# Shaping a helical minibinder against a CoA-binding protein

The starting design was an 87-residue minibinder that laid two helices against a CoA-binding protein from a Betaproteobacteria bacterium. All structures and binding effects described here were computed, not measured.

Target sequence: MRTPTQMPTQLRLVPGQRIAVVGLSAKPDRPSYDVSRAMQRFGFEIVPVNPNFAGDDILGVRCVASVMDIVGAVDIVDCFRKSMDMPSVAREVVRMSPLPQVLWMQLGVASAEAREIAQATGIAVVEDQCIKIAYMNQQ

Starting binder sequence: MSEIERLLEELIRELERAERLLERGLRNFRREYREAVRRGDRRRAREILDDFFDLLEEMVRYSRGLVRLLAAMIRRQEEEERRRRRQ

In silico complex, binder last:
Amino acid sequence: MRTPTQMPTQLRLVPGQRIAVVGLSAKPDRPSYDVSRAMQRFGFEIVPVNPNFAGDDILGVRCVASVMDIVGAVDIVDCFRKSMDMPSVAREVVRMSPLPQVLWMQLGVASAEAREIAQATGIAVVEDQCIKIAYMNQQ
Amino acid sequence: MSEIERLLEELIRELERAERLLERGLRNFRREYREAVRRGDRRRAREILDDFFDLLEEMVRYSRGLVRLLAAMIRRQEEEERRRRRQ
């Protein structure tokens, strides 16, 4: 059964999709790390994005400073940044080529401005939801 | 096992995981902060304290989200039961 709120009707989380995780911490005691590791174990490809850890390996993958530094297409941009940072992130996301299918703001992350920026380009937006829980509910 | 029972069990596991993450973070904070203070490294100690507050804020947001999801699932289960009884 689908998550009852904020899930776009055309969004399906499918193993093999590539997820850019913005604000992914290298510290194992963070929800960002724990959730991303779970998604990787489910078969999703994780690309860590965090200027504080750029150049380090997180979950076995080289972390980049910005979504603009990612090589290749990204299906999902998954965000663990503070809500106040989300408009800046959204402005970067709308410059990606090709555009991702969805901008996903994790639990406790929501920004009307970021949502408006992303939606203007046709990117679906999820706010205040855990991608791991959404995937498990989809099963 | 019913769909609701499976989802509830998964949520309980996620809450238990969140507790373990917080406990690990508290231990790491305590250790690193004490070492920074022992060395007199005030800048490092401030960085560690700021990082600890970020952890706490992240955990509170995450945990609130889990509780909201539980409440929504329980309300859904109650609505389905009421509909079945009326049919």
């Amino acid at each position: 059964m689908r998550t009852p709120t904020q899930m776009p009707t055309q969004l399906r989380l499918v193993p093999g999709q590539r997820i850019a995780v913005v604000g992914l911490s290298a510290k194992p005691d963070r929800p960002s790390y724990d959730v991303s590791r779970a998604m990787q174990r489910f078969g999703f490809e994780i690309v860590p994005v965090n200027p504080n850890f750029a150049g380090d390996d997180i979950l076995g993958v080289r972390c980049v400073a910005s979504v603009m530094d990612i090589v290749g297409a990204v299906d999902i941009v998954d965000c663990f940044r503070k809500s106040m940072d989300m408009p800046s992130v959204a402005r970067e996301v709308v410059r990606m080529s090709p555009l991702p299918q969805v901008l996903w703001m994790q639990l406790g992350v929501a920004s009307a401005e970021a949502r408006e920026i992303a939606q203007a380009t046709g990117i679906a937006v999820v706010e205040d939801q855990c991608i791991k829980i959404a995937y498990m509910n989809q099963q | 096992m019913s769909e609701i029972e499976r989802l509830l069990e998964e949520l309980i596991r996620e809450l238990e995981r969140a507790e373990r993450l917080l406990e690990r973070g508290l231990r790491n904070f305590r250790r690193e902060y004490r070492e920074a203070v022992r060395r007199g490294d005030r800048r490092r100690a401030r960085e560690i304290l700021d990082d600890f507050f970020d952890l706490l804020e992240e955990m509170v947001r995450y945990s609130r989200g889990l509780v909201r999801l539980l409440a929504a699932m329980i309300r859904r289960q109650e609505e389905e039961e009421r509909r079945r009884r009326r049919q």

Along binder helix 1, L7 and E10 rested on target N137 and M136, respectively. Binder E14 formed a salt bridge with target K132, and binder R17 with target D34, while binder L21 and R24 lay against target D29. On helix 2, binder D51 paired with target K27 and R30, binder E58, M59 and Y62 gathered around target P31, and binder R68 paired with target D128.

Each variant was made from the best design up to that point, called the reference, and compared with it. Mutations always refer to the binder.

## 1. E14Y

E14Y, in helix 1, was predicted to impair binding severely. The glutamate had formed a salt bridge with target K132, which a neutral, bulky tyrosine cannot do. The variant could not be placed reliably on the target, so lost charge pairing and crowding remained only possible explanations. The starting design stayed the reference.

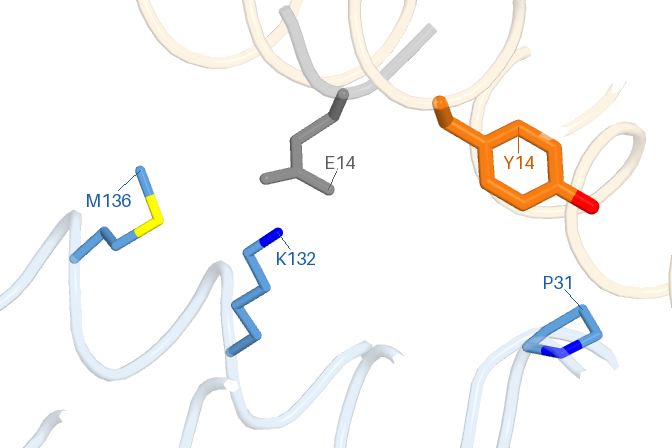
E14Y near target P31, K132 and M136, with the old side chain in gray, the new one in orange and target residues in blue. Dashes in these pictures mark polar contacts in a single prediction; the text goes by what most predictions agree on, which may be fewer bonds.

## 2. E14W

With E14W, the modelled interaction got weaker. Tryptophan gave up the salt bridge to target K132 and leaned on target P31 instead. The binder shifted: its E10 took over the pairing with the lysine, but its M59 left target P31. Both aromatic results suggested that position 14 was better served by an acid than by a large ring.

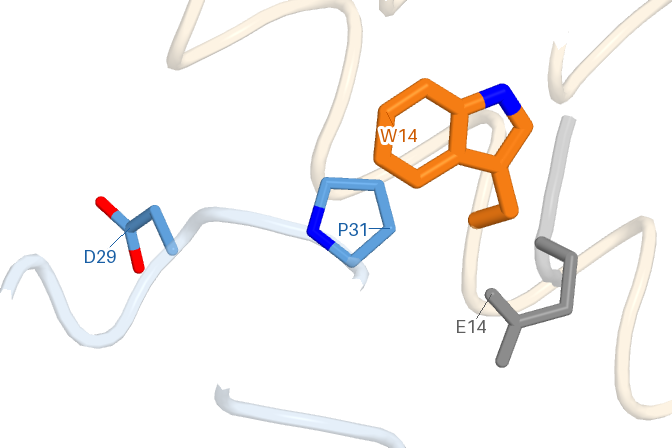
E14W near target D29 and P31, with the old binder superimposed on the new placement.

## 3. R76E

The charge reversal R76E, in helix 2, left predicted binding essentially unchanged and was not kept. Neither side chain made a lasting contact with the target, which probably explained why so drastic a chemical change mattered so little.

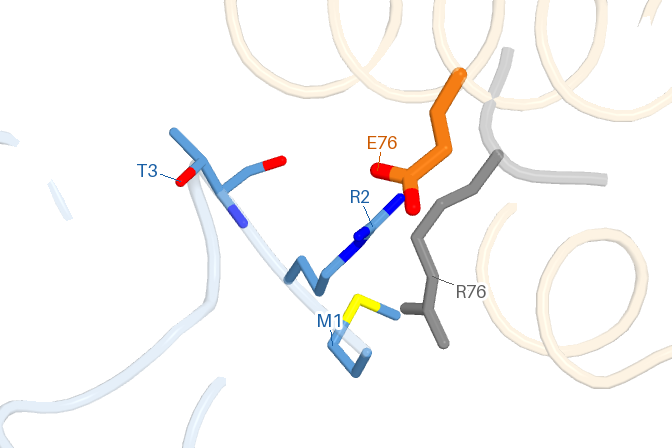
R76E shown with target M1, R2 and T3.

## 4. E58M

The helix 2 variant E58M was predicted to bind more weakly. Glutamate had lain against target P31 and hydrogen-bonded to the backbone of target S32. Methionine kept the proline contact and reached target L107, but lost the hydrogen bond. The binder also moved, gaining a salt bridge from its R61 to target D128 and losing the one from its D51 to target K27. The added nonpolar contact apparently did not repay this rearrangement.

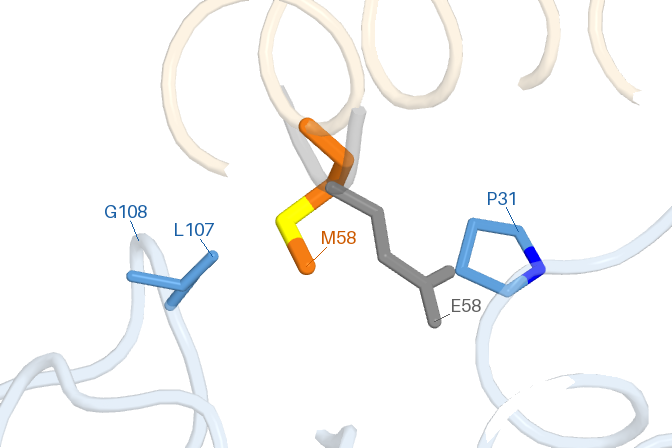
E58M near target P31, L107 and G108, with the old binder overlaid on the new placement.

## 5. L21Y

Predicted binding was greatly reduced by L21Y in helix 1. Leucine had fitted against target D29 and D34, and the larger tyrosine may have been hard to accommodate there. No dependable arrangement of the complex emerged, so there were no new contacts to test that idea against.

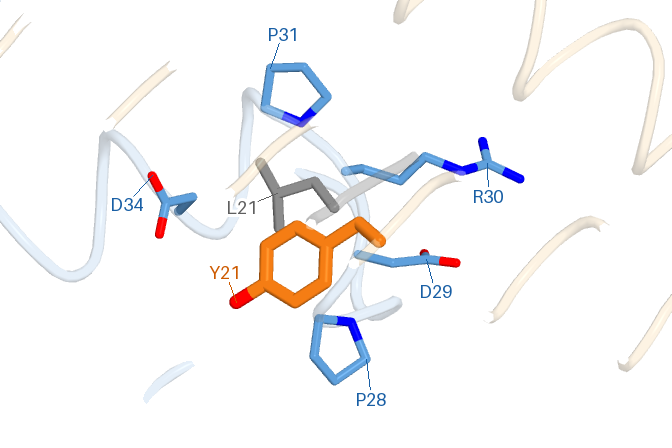
L21Y beside target P28, D29, R30, P31 and D34.

## 6. L69Q

L69Q, in helix 2, was predicted to improve binding greatly, and this variant became the reference. Leucine had only grazed target I133. Glutamine lightly touched target L107, Q129, C130 and I133, and elsewhere binder L55 gained a contact with target D29.

Such light contacts did not by themselves explain so large an effect. Glutamine does, however, carry an amide on a flexible stem, a plausible match for a target loop whose backbone offers hydrogen-bonding groups that leucine cannot use.

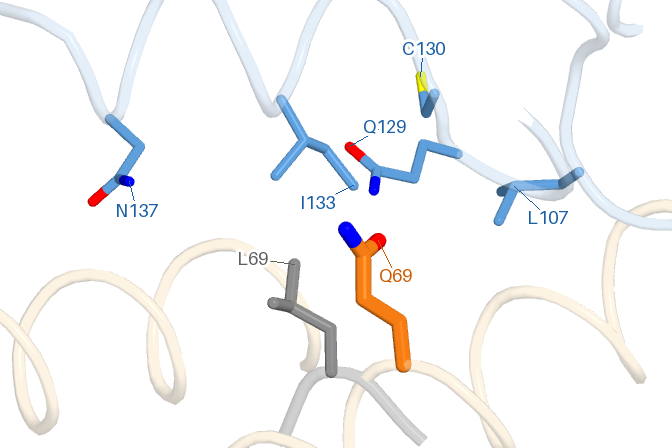
L69Q among target L107, Q129, C130, I133 and N137.

## 7. E10Q

Adding E10Q in helix 1 made the modelled interaction stronger, and E10Q/L69Q became the reference. Glutamate had rested on target M136, whereas glutamine hydrogen-bonded to target N137. An amide can both donate and accept hydrogen bonds, which may have suited the asparagine better.

Neighbouring changes could also have contributed. Binder R6 gained a hydrogen bond to target N137 and binder Q69 settled against target Q129, although binder L7 eased away from the asparagine.

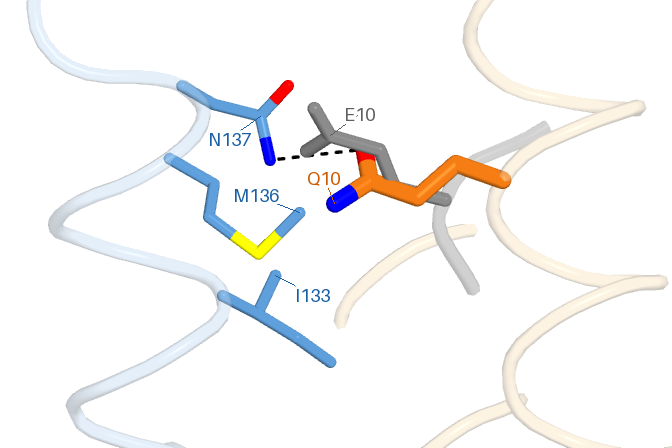
E10Q alongside target I133, M136 and N137.

## 8. Q69D

Q69D was predicted to be very harmful. In the reference, binder Q69 now nestled against target Q129, C130 and I133 and hydrogen-bonded to the C130 backbone. Aspartate merely brushed target C130 and I133, without that bond. It was probably too short, and its charged carboxylate, unable to donate a hydrogen bond, may have been a poor substitute for an amide.

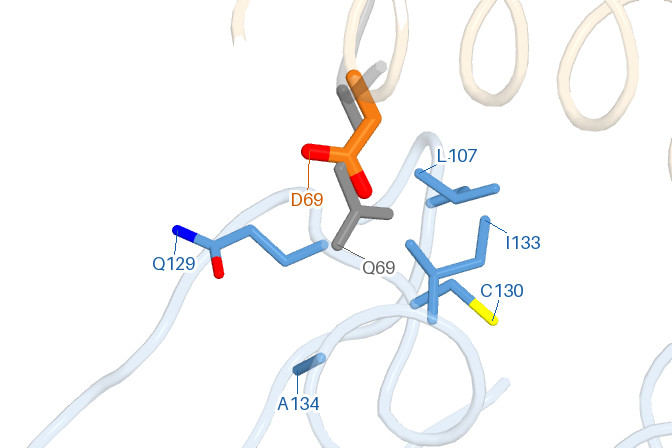
Q69D with target L107, Q129, C130, I133 and A134.

## 9. Q69V

The Q69V variant was predicted to bind far more weakly. Valine made only a glancing contact with target L107, in place of glutamine's packing and backbone hydrogen bond. Binder L70 and M73 also came away from target I133. A short, branched, nonpolar side chain seemed unable to hold this part of helix 2 against the target.

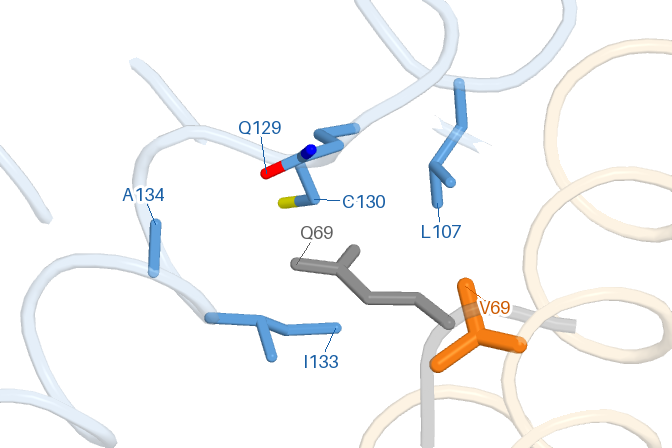
Q69V near target L107, Q129, C130, I133 and A134.

## 10. L7A

Trimming helix 1 with L7A reduced predicted binding. Both leucine and alanine only skimmed target N137, so direct contact did not account for the result. Elsewhere, binder R6 lost its hydrogen bond to that residue and binder Q69 lost its packing on target Q129, while other contacts formed. Leucine may have helped to position its neighbours.

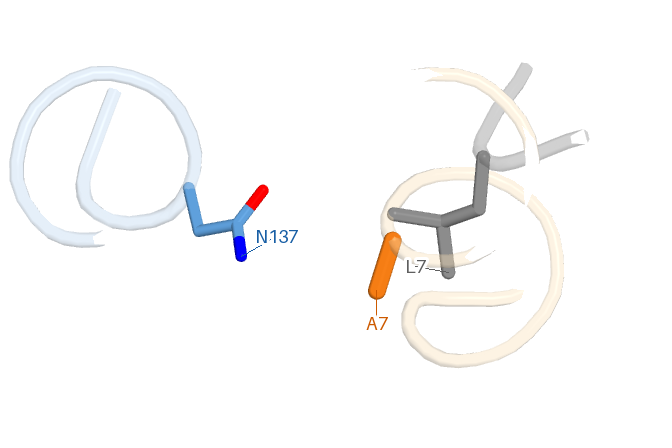
L7A next to target N137.

## 11. Q69L

Restoring the original residue with Q69L made the modelled interaction much weaker. Leucine lay against target L107 but gave up the contacts with target Q129, C130 and I133, including the backbone hydrogen bond. As with valine, binder L70 and M73 left target I133. Because leucine is close to glutamine in size, bulk alone seemed insufficient here.

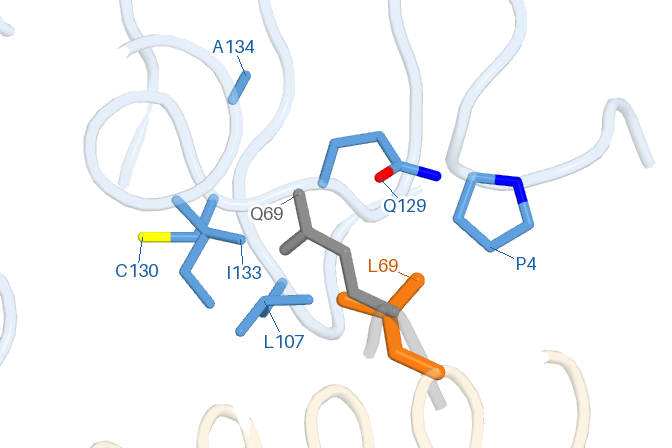
Q69L among target residues including L107, Q129, C130 and I133.

## 12. M73N

M73N, in helix 2, was predicted to be harmless, though it brought no gain and was not adopted. Methionine had rested on target I133 and N137, which the shorter asparagine scarcely reached. That packing apparently contributed little on its own.

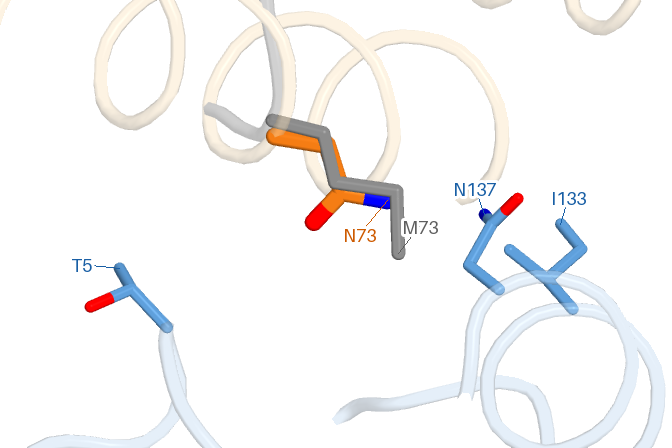
M73N shown with target T5, I133 and N137.

## 13. Q69H

Q69H was predicted to impair binding, though less than the other replacements of this glutamine. Histidine preserved the packing on target Q129, C130 and I133 and the hydrogen bond to the C130 backbone, and it added target L107. Keeping that bond may have limited the damage. The rigid ring perhaps fitted less easily, since binder Y62 lost contact with target V35 and binder M73 with target I133.

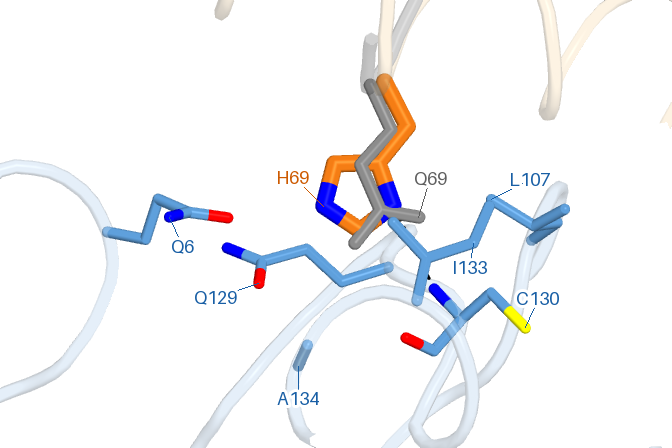
Q69H amid target residues including L107, Q129, C130 and I133.

## 14. R6L

Predicted binding was about the same with R6L in helix 1, so the reference stood. Arginine had hydrogen-bonded to target N137, while leucine found no persistent partner. The bond appeared dispensable, perhaps because binder Q10 also engaged that asparagine.

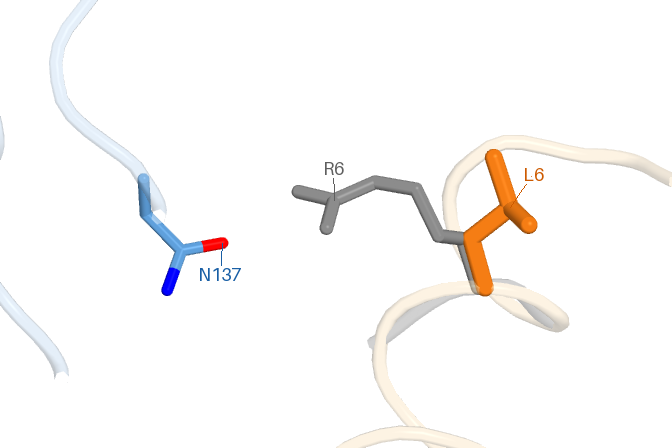
R6L near target N137.

## 15. L21Y

Made on the E10Q/L69Q reference, L21Y was predicted to weaken binding greatly. Tyrosine exchanged leucine's contact with target D29 for one with target P31, stayed against target D34 and hydrogen-bonded to it. Meanwhile, binder Y62 lost its contact with target V35. The contacts did not readily explain the size of the loss, but the similar outcome in both backgrounds suggested that the ring was too bulky for this site.

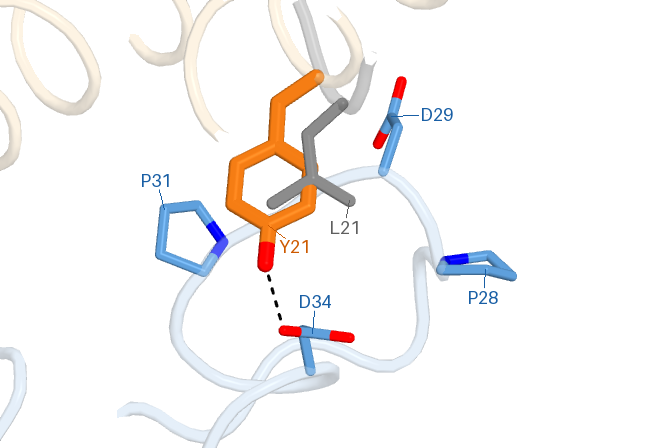
L21Y with target P28, D29, P31 and D34.

## 16. R6E

Reversing a charge with R6E had no appreciable effect on predicted binding, and arginine was retained. Like leucine, glutamate lost the hydrogen bond to target N137 and made no stable contact. With basic, nonpolar and acidic residues faring alike, position 6 looked permissive.

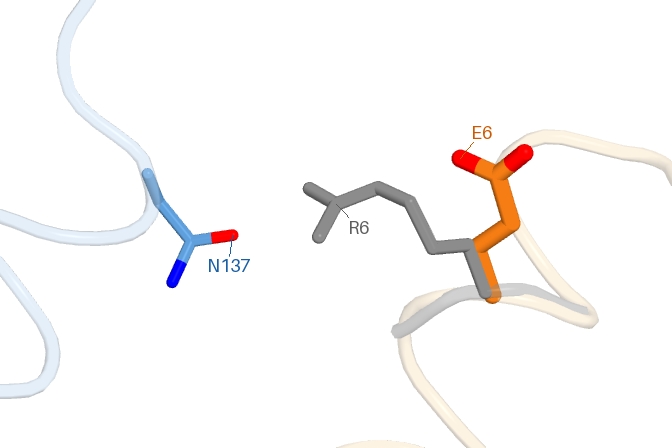
R6E beside target N137.

## 17. R68S

The modelled interaction got weaker with R68S in helix 2. Arginine had formed a salt bridge with D128 in a target loop, whereas serine had no regular contact with the target. Losing the reach and positive charge needed for that pairing was the simplest explanation.

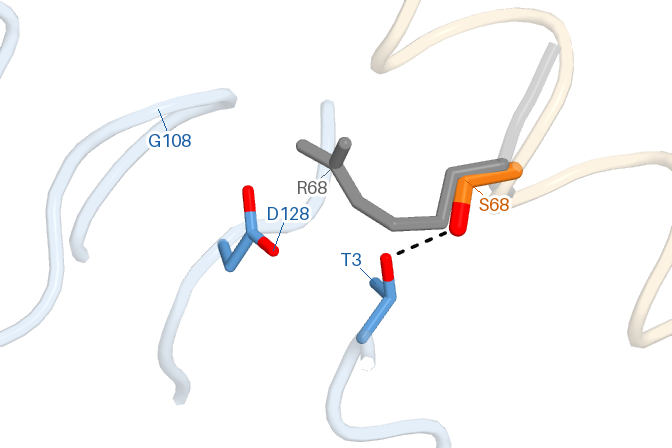
R68S shown with target T3, G108 and D128.

## 18. G25N

G25N, in helix 1, was predicted to be harmful. Glycine had hardly touched target D29, while asparagine pressed against it and hydrogen-bonded to its backbone. Binder R24 and N28 also gained polar interactions with that aspartate, yet binder Y62 lost target V35. The new contacts did not explain the decline, although adding a side chain here may have disturbed the fit elsewhere.

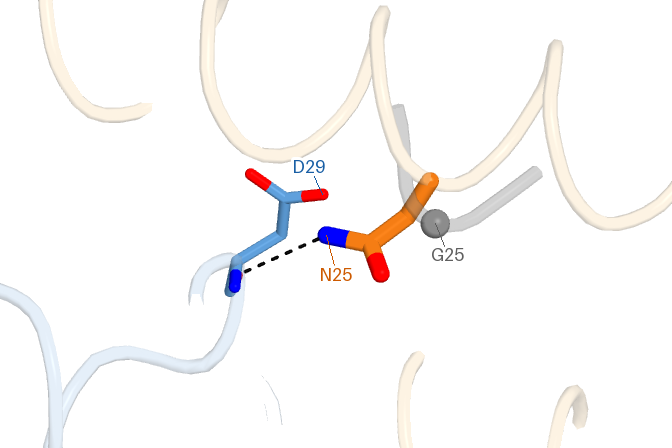
G25N next to target D29.

## 19. M73Q

M73Q left predicted binding effectively unchanged and was not carried forward. Glutamine traded methionine's packing on target I133 and N137 for a hydrogen bond to the latter. Together with M73N, this suggested that position 73 did not require a hydrophobic residue.

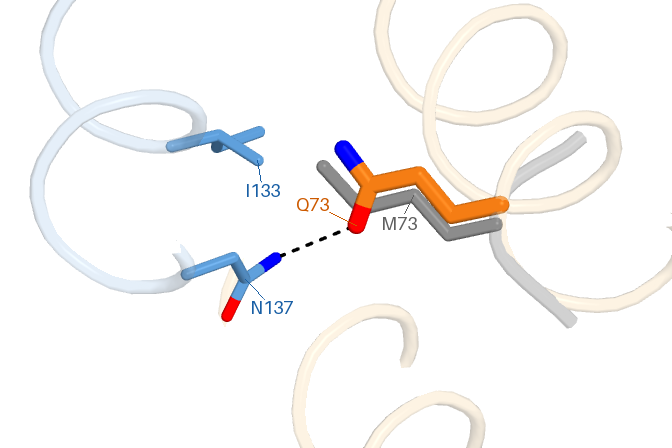
M73Q near target I133 and N137.

## The resulting design

The best design overall was E10Q/L69Q. It was predicted to bind far more tightly than the starting design, and its interface was modelled with confidence.

Final binder sequence: MSEIERLLEQLIRELERAERLLERGLRNFRREYREAVRRGDRRRAREILDDFFDLLEEMVRYSRGLVRQLAAMIRRQEEEERRRRRQ

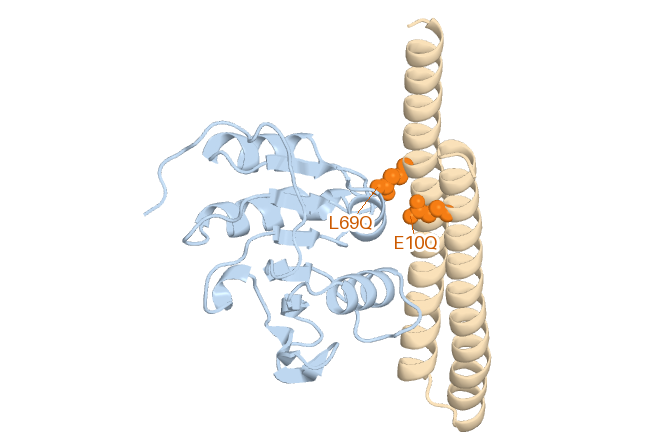
The whole final complex, with the target in pale blue, the binder in pale orange and the side chains changed by E10Q/L69Q as orange spheres.

## What this target wants from a binder

Above all, the predictions favored glutamine at binder position 69, lying against target Q129, C130 and I133 and hydrogen-bonding to the C130 backbone. Histidine was only a partial substitute, and aspartate, valine and leucine fared far worse. At binder position 10, facing target N137, a neutral amide was preferred to an acid.

The predictions also favored keeping complementary charges: glutamate at binder position 14 for target K132, and arginine at 68 for target D128. Binder L7, L21, G25 and E58 each outperformed the one alternative tried. Binder R17, D51 and Y62 were also part of the modelled interface, but they were never mutated, so their importance remained untested. Binder positions 6, 73 and 76 tolerated every substitution made.

On this computed evidence, the changes to avoid were large aromatic rings at binder positions 14 and 21, shortened side chains at 7 and 68, methionine at 58 and asparagine at 25. Several of these formed new contacts and still reduced predicted binding, so a local gain had to be weighed against the fit of the whole interface.